# Mutating a minibinder against WD repeat domain 19

The target is WD repeat domain 19 from bony vertebrates, possibly just one domain of the protein. Its binding site spans several strands and their connecting loops.

Target sequence: TKQKSWSGSCLQYKWQKTVGNYLAVAGPDNFVQIFDRHGQKVNELNLPGICLSLDWDEDGDILAVIAEKSSSIYLWDANVNKISQLDSGMR

Starting minibinder, 63 residues: SEEEEEEREALREYLRYVAEDLREYGIVLSEEQIDEMVEDYLEHAPDAREFLRELRRRFFGEQ

Backbone model:
């Protein structure tokens, strides 16, 4: 695979809101990597397609991620370090 | 100020450390991107700023 890196305008990342202890980075391999304040990866979200959007809720408790090829919202709960998803409810 | 510059440099070092891990995932951070990420954090700095204090201590030590 060529040019798996993305730099410049392709970089997607978000610092945890309010608390500021985590950094979430979306990469070209359809993963979102989550790093703690020590620079250690504490989790990752495996997406079925390209990350379209990621953001933290106002309190910084939940990271929400939207990806291509899925109607689900992918969630990471910073307080318990657990991944879940919410389906669109479409059948 | 000198404190602000130390905080920036400490956060840059944190991001350089994280960037080494990110290379394994196909992500390459440029120095320009790292600078942008630093300014983004500082512009929206969390109220406690405890992370920045820890980074300064970690990278500049107790001098």
């Amino acid at each position: 695979t060529k040019q798996k890196s993305w730099s410049g305008s392709c970089l997607q990342y978000k610092w945890q809101k309010t608390v500021g202890n985590y950094l979430a980075v979306a990469g070209p391999d359809n993963f979102v990597q989550i790093f703690d304040r020590h620079g250690q990866k504490v989790n990752e979200l495996n997406l079925p397609g390209i990350c379209l959007s990621l953001d933290w809720d106002e309190d910084g408790d939940i990271l929400a991620v939207i990806a291509e090829k899925s109607s689900s919202i992918y969630l990471w709960d910073a307080n318990v370090n657990k991944i879940s998803q919410l389906d669109s409810g479409m059948r | 100020s000198e404190e602000e510059e130390e905080e920036r440099e400490a956060l840059r070092e944190y991001l350089r450390y994280v960037a080494e891990d990110l290379r394994e995932y196909g992500i390459v951070l440029s120095e320009e991107q790292i600078d942008e990420m630093v300014e983004d954090y500082l512009e929206h700095a969390p109220d406690a700023r405890e992370f920045l204090r820890e980074l300064r201590r970690r990278f500049f030590g107790e001098q």

The binder's helix 1 lies across target W15, V25, F35 and G39, helix 2 meets target Y13, W15 and L23, and helix 3 reaches target R37 and H38. All structures and effects on binding here are a prediction model's estimates, not measurements. Residues belong to the binder unless marked as the target's.

## Y14F and L15Q

What happens when Y14F removes a hydroxyl from helix 1 and L15Q makes its neighbour polar?

Prediction: The variant ranks far worse than the start, with no reliable placement on the target. Both original residues rest on target W15, and Y14 hydrogen-bonds to the backbone of target D36. Losing that bond or putting an amide against the tryptophan could be responsible.

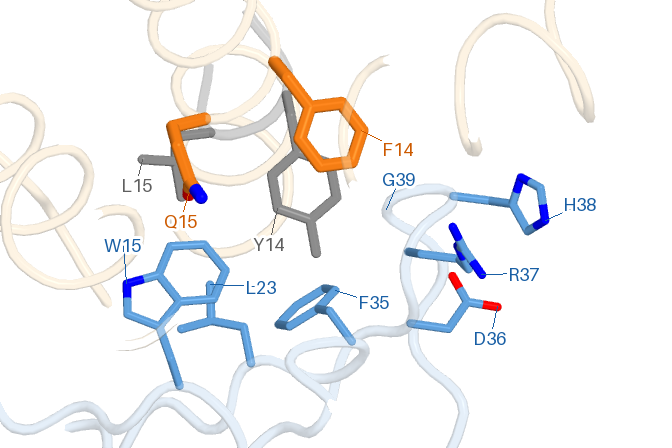
Y14F and L15Q overlaid on the earlier pose, with old side chains gray, new ones orange and target residues, including W15 and D36, blue. These views use one predicted model apiece and draw its polar contacts as dashes; the text follows the consensus of the predictions, so the two can differ.

## Y14L and M37I

How does the binder fare with Y14L in helix 1 and M37I in helix 2?

Prediction: It is predicted to bind far worse, and its position becomes uncertain. Leucine lacks the ring that Y14 sets against target W15, R37 and G39. Isoleucine, branched near the backbone, may fit target Y13 and L23 less well than flexible methionine.

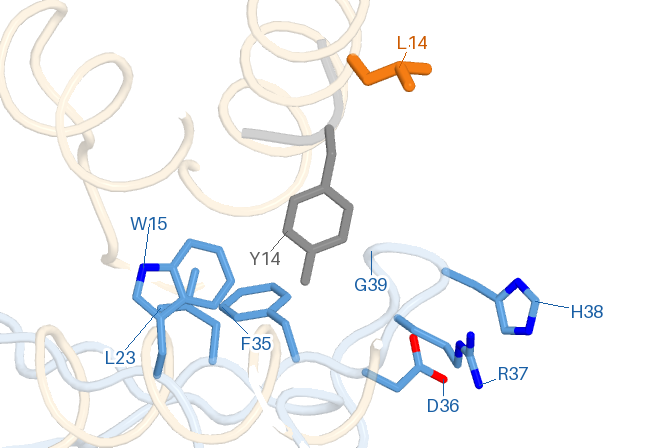
Y14L on the earlier pose, beside target W15, R37 and G39.

## L29R and Q33F

What follows from L29R in the loop after helix 1, with Q33F in helix 2?

Prediction: This pair ranks far worse. Originally L29 touches target L11 and Q33 touches target S7. A charge at a hydrophobic contact or a bulky ring might disrupt the fit, but there is no dependable complex to inspect.

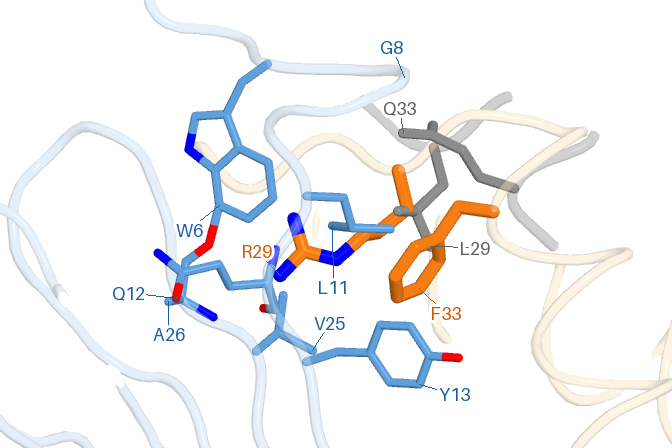
L29R and Q33F on the earlier pose, near target W6, L11 and Y13.

## V38A and A45I

What if V38A shrinks a helix 2 side chain while A45I enlarges one in the following loop?

Prediction: The variant ranks better and becomes the best design so far. I45 reaches target G20, where alanine makes no lasting contact, while position 38 has none before or after. Elsewhere, R58 moves its hydrogen bond from the backbone of target R37 to that of target H38, and Q33 leaves target S7. The added loop packing plausibly helps, though neither mutation is tested alone.

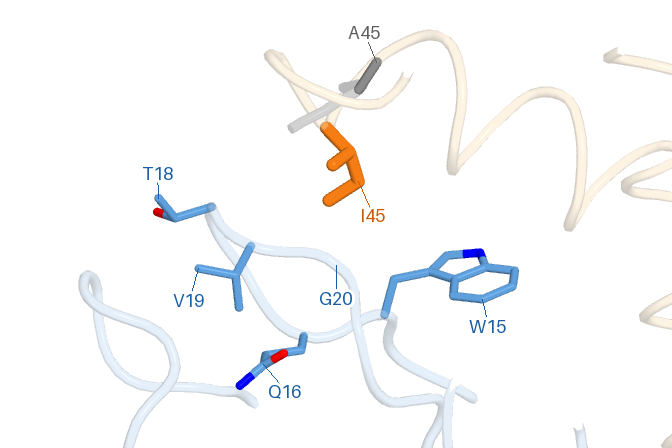
A45I beside target W15, T18, V19 and G20.

## V18I

Does the extra carbon of V18I in helix 1 matter?

Prediction: The ranking is essentially unchanged, so V18 stays. Both side chains lie against target F35 and G39, suggesting room for isoleucine but nothing new for it to reach.

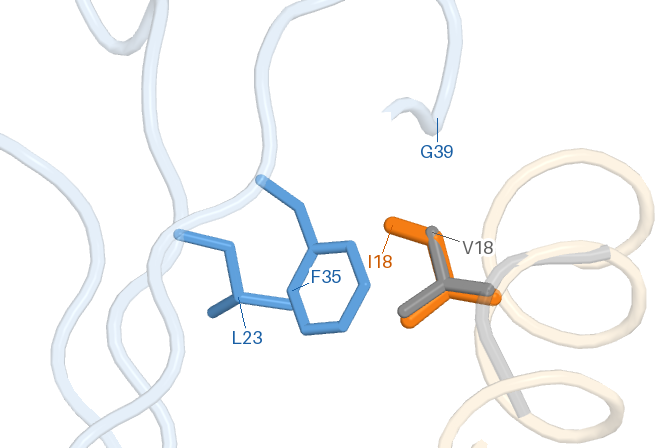
V18I with target L23, F35 and G39.

## V28Y and M37F

How do the aromatic mutations V28Y, in the first loop, and M37F, in helix 2, compare?

Prediction: They rank far worse than the best design so far, leaving the binding mode unresolved. V28 only grazes target W6, whereas M37 nestles against target Y13 and L23. A rigid ring at 37 seems the likelier problem, though either could contribute.

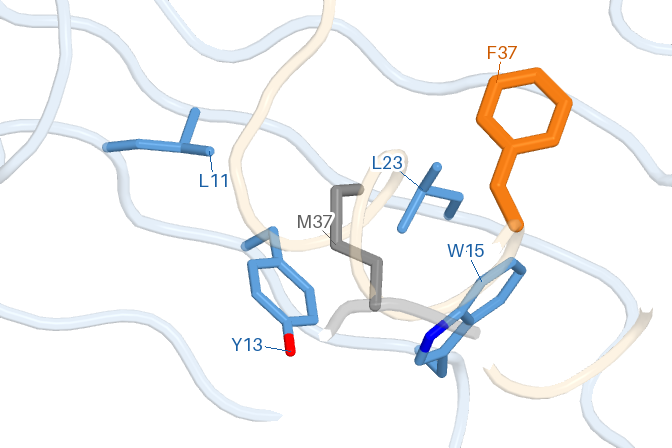
M37F on the earlier pose, among target Y13, W15 and L23.

## L15A and V28K

What comes of L15A in helix 1 together with V28K in the loop?

Prediction: Predicted binding is far worse, and no convincing complex forms. Alanine is probably too short to replace L15 against target W15, while lysine adds a charge near target W6.

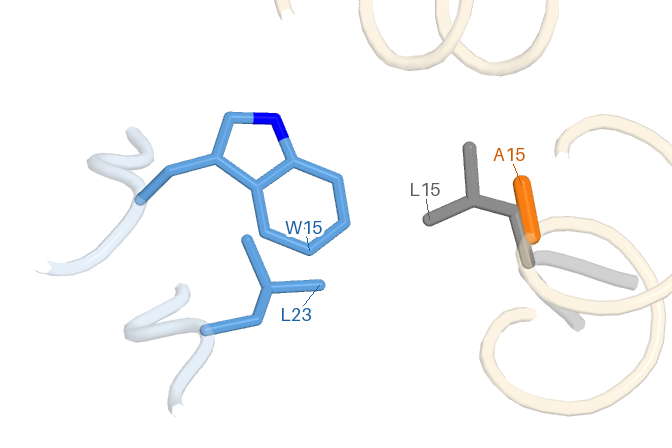
L15A on the earlier pose, next to target W15 and L23.

## M37W and Y41F

How does helix 2 respond to M37W and Y41F?

Prediction: The variant ranks far worse and cannot be placed with confidence. Tryptophan may crowd the space M37 fills by target Y13 and L23. Phenylalanine keeps a ring like the one Y41 lays on target W15, but lacks the hydroxyl for bonding to the backbone of target G20.

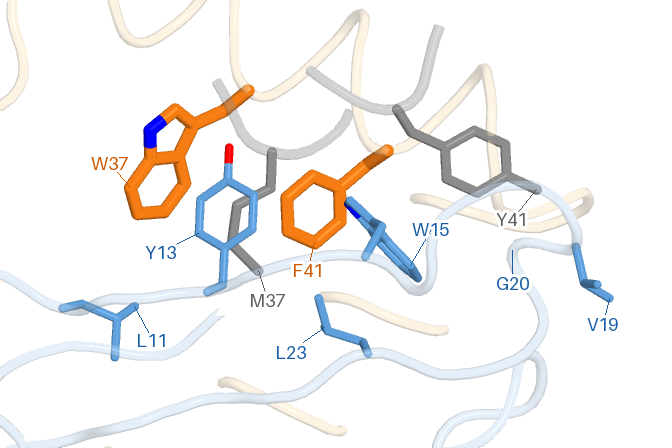
M37W and Y41F with target Y13, W15, G20 and L23.

## L22S

What does L22S in helix 1 do on its own?

Prediction: The binder is predicted to bind far worse, with no trustworthy pose. L22 sits against target V25, Q33 and F35. Small, polar serine presumably leaves this largely hydrophobic patch uncovered, and here the loss traces to a single mutation.

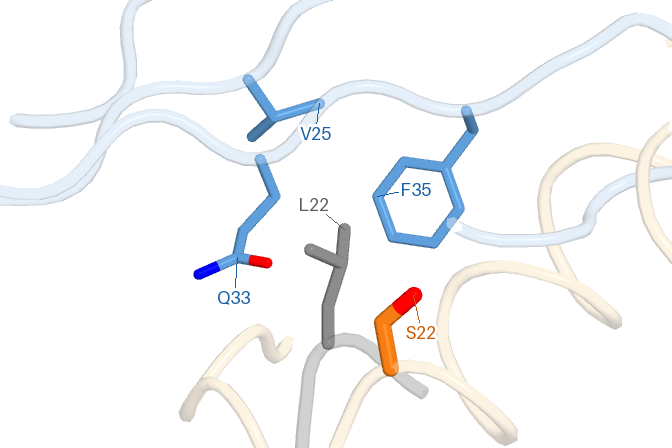
L22S on the earlier pose, facing target V25, Q33 and F35.

## E6R

What about E6R, a charge reversal early in helix 1?

Prediction: It ranks better and joins V38A and A45I in the best design so far. Neither glutamate nor arginine consistently touches the target, so contacts do not explain the gain. Arginine might ease repulsion in this glutamate-rich stretch of the binder.

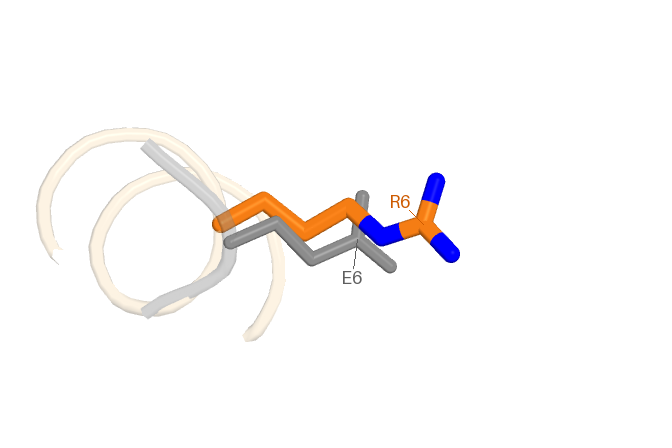
E6R, with no target residue near enough to draw.

## E7D and H44T

Where do E7D in helix 1 and H44T in helix 2 leave the design?

Prediction: The variant is predicted to bind better, and both mutations are kept. Neither position holds a steady contact with the target before or after, so the cause and each mutation's share are unclear.

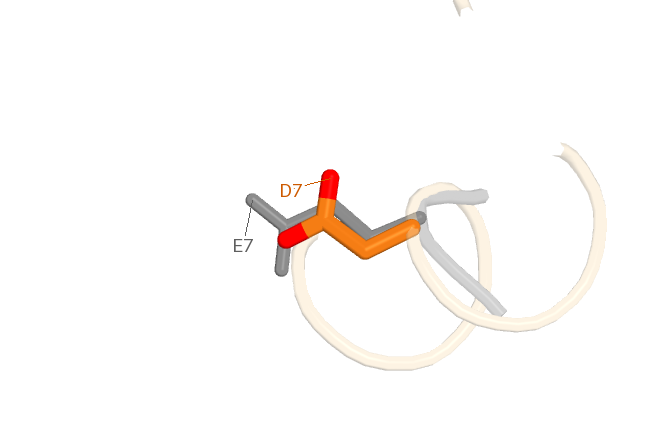
E7D, with no target residue in drawing range.

## Y14T and L29Y

What results when Y14T takes a ring from helix 1 and L29Y adds one to the loop?

Prediction: The result ranks far worse, without a well-defined pose. Threonine probably cannot span target W15, R37 and G39 as Y14 does, and tyrosine may be too bulky for L29's place on target L11.

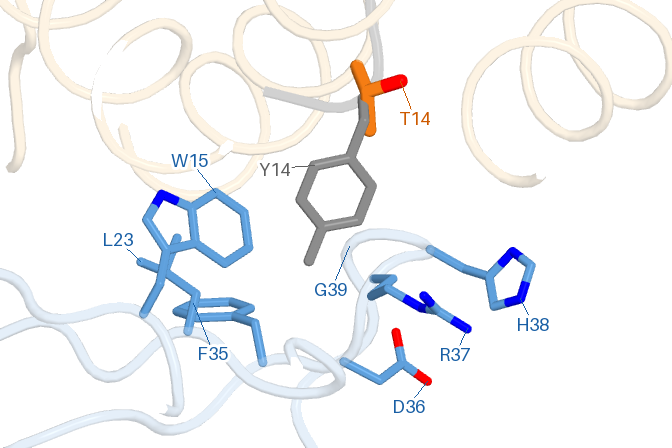
Y14T near target W15, D36, R37 and G39.

## Y41I and F51Y

How do Y41I in helix 2 and F51Y in helix 3 play out?

Prediction: Together they rank far worse. I41 still touches target W15 but loses the packing and hydrogen bond at target G20, while Y51 keeps the contact with target R37. L29 also leaves target L11, and hydrogen bonds vanish between M37's backbone and target W15 and between R58 and target H38's backbone. Losing Y41 may loosen the wider interface, although F51Y could share the blame.

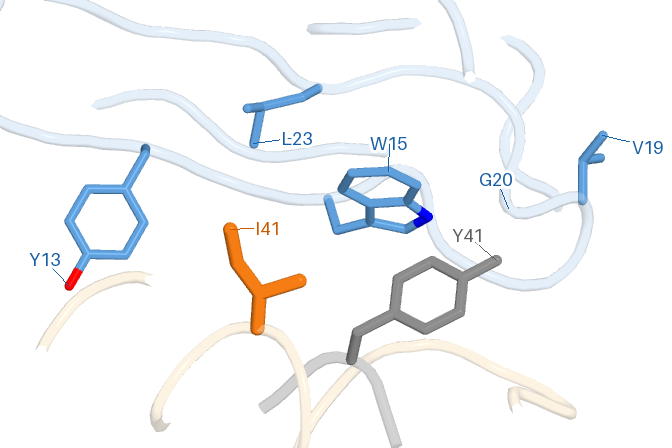
Y41I beside target W15, V19 and G20.

## Y25F and M37L

What is the effect of the conservative pair Y25F, in helix 1, and M37L, in helix 2?

Prediction: Expected binding is far worse, and the pose is uncertain. Y25 lies against target Q33 and K41 and hydrogen-bonds to the lysine, which phenylalanine's side chain cannot do. Leucine is hydrophobic like M37 but may lack its reach toward target Y13 and L23.

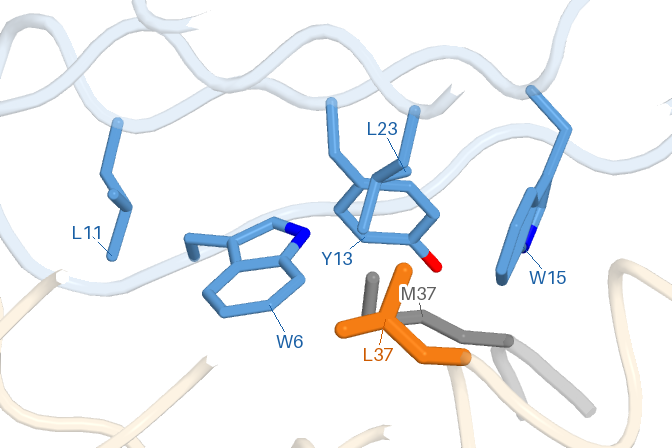
M37L among target L11, Y13, W15 and L23.

## Y14N and L15F

What if helix 1 carries its ring one position later, through Y14N and L15F?

Prediction: This variant ranks far worse. F15 retains contact with target W15, but N14 gives up tyrosine's packing and bonds to the target backbone at R37 instead of D36. The binder shifts: V18 and D21 leave target F35 and gain target H38 and G39 respectively, Y25 moves onto target F35, and Y17 loses target G39. A ring at 15 apparently cannot stand in for Y14.

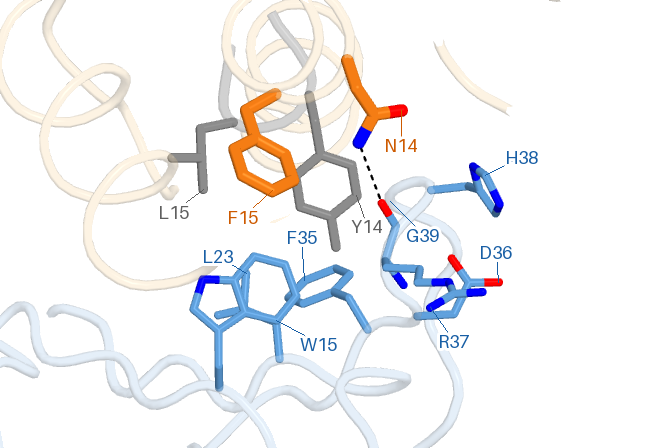
Y14N and L15F with target W15, F35, D36 and R37.

## Y14W and L15M

How does helix 1 do with the larger ring of Y14W and the flexible chain of L15M?

Prediction: It is predicted to bind far worse. Both residues keep the earlier packing and also reach target L23, while the hydrogen bond from position 14 moves along the target backbone from D36 to R37. The contacts do not readily explain so large a drop; exact geometry may matter more than added packing.

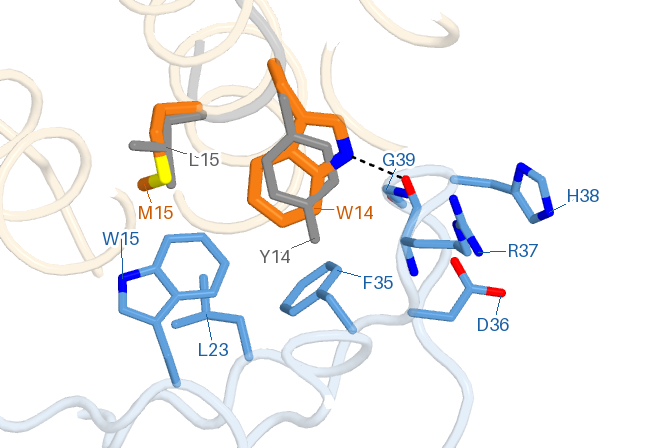
Y14W and L15M with target W15, L23, D36 and R37.

## What does this target want from a binder?

The best design overall carries E6R, E7D, V38A, H44T and A45I. It ranks far better than the start and has a confidently predicted interface.

Final sequence: SEEEERDREALREYLRYVAEDLREYGIVLSEEQIDEMAEDYLETIPDAREFLRELRRRFFGEQ

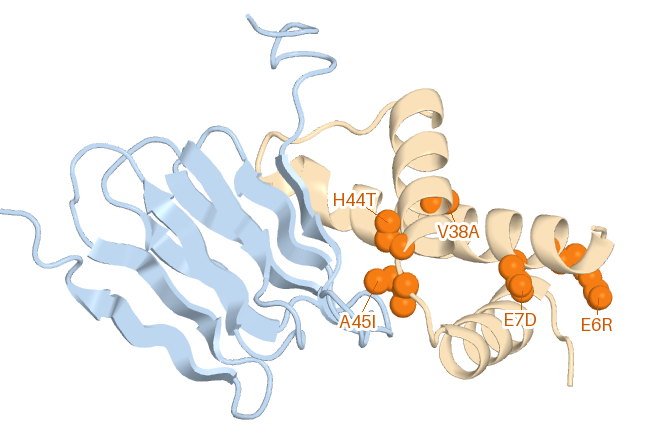
The final complex, with the target pale blue, the binder pale orange and side chains that differ from the start as orange spheres.

The predictions favor keeping the hydrophobic centre: Y14, L15 and Y41 around target W15, M37 against target Y13 and L23, and L22 over target V25 and F35. Position 18 accepts valine or isoleucine. They also favor tyrosine at 14, 25 and 41, combining packing with hydrogen bonds to target D36's backbone, K41 and G20's backbone. Support is most direct for L22, since the other losses come from paired mutations.

At the rim, the modelled interface has L29 on target L11, I45 on target K17 and G20, P46 on target T18, and a salt bridge from E54 to target R37. Every predicted gain comes from positions that start without steady target contact, so the predictions favor working there, including with a larger hydrophobic residue at 45. They argue against a small polar residue at 22 and, more tentatively, against replacing L15, L29 or M37 or stripping the hydroxyls from those tyrosines.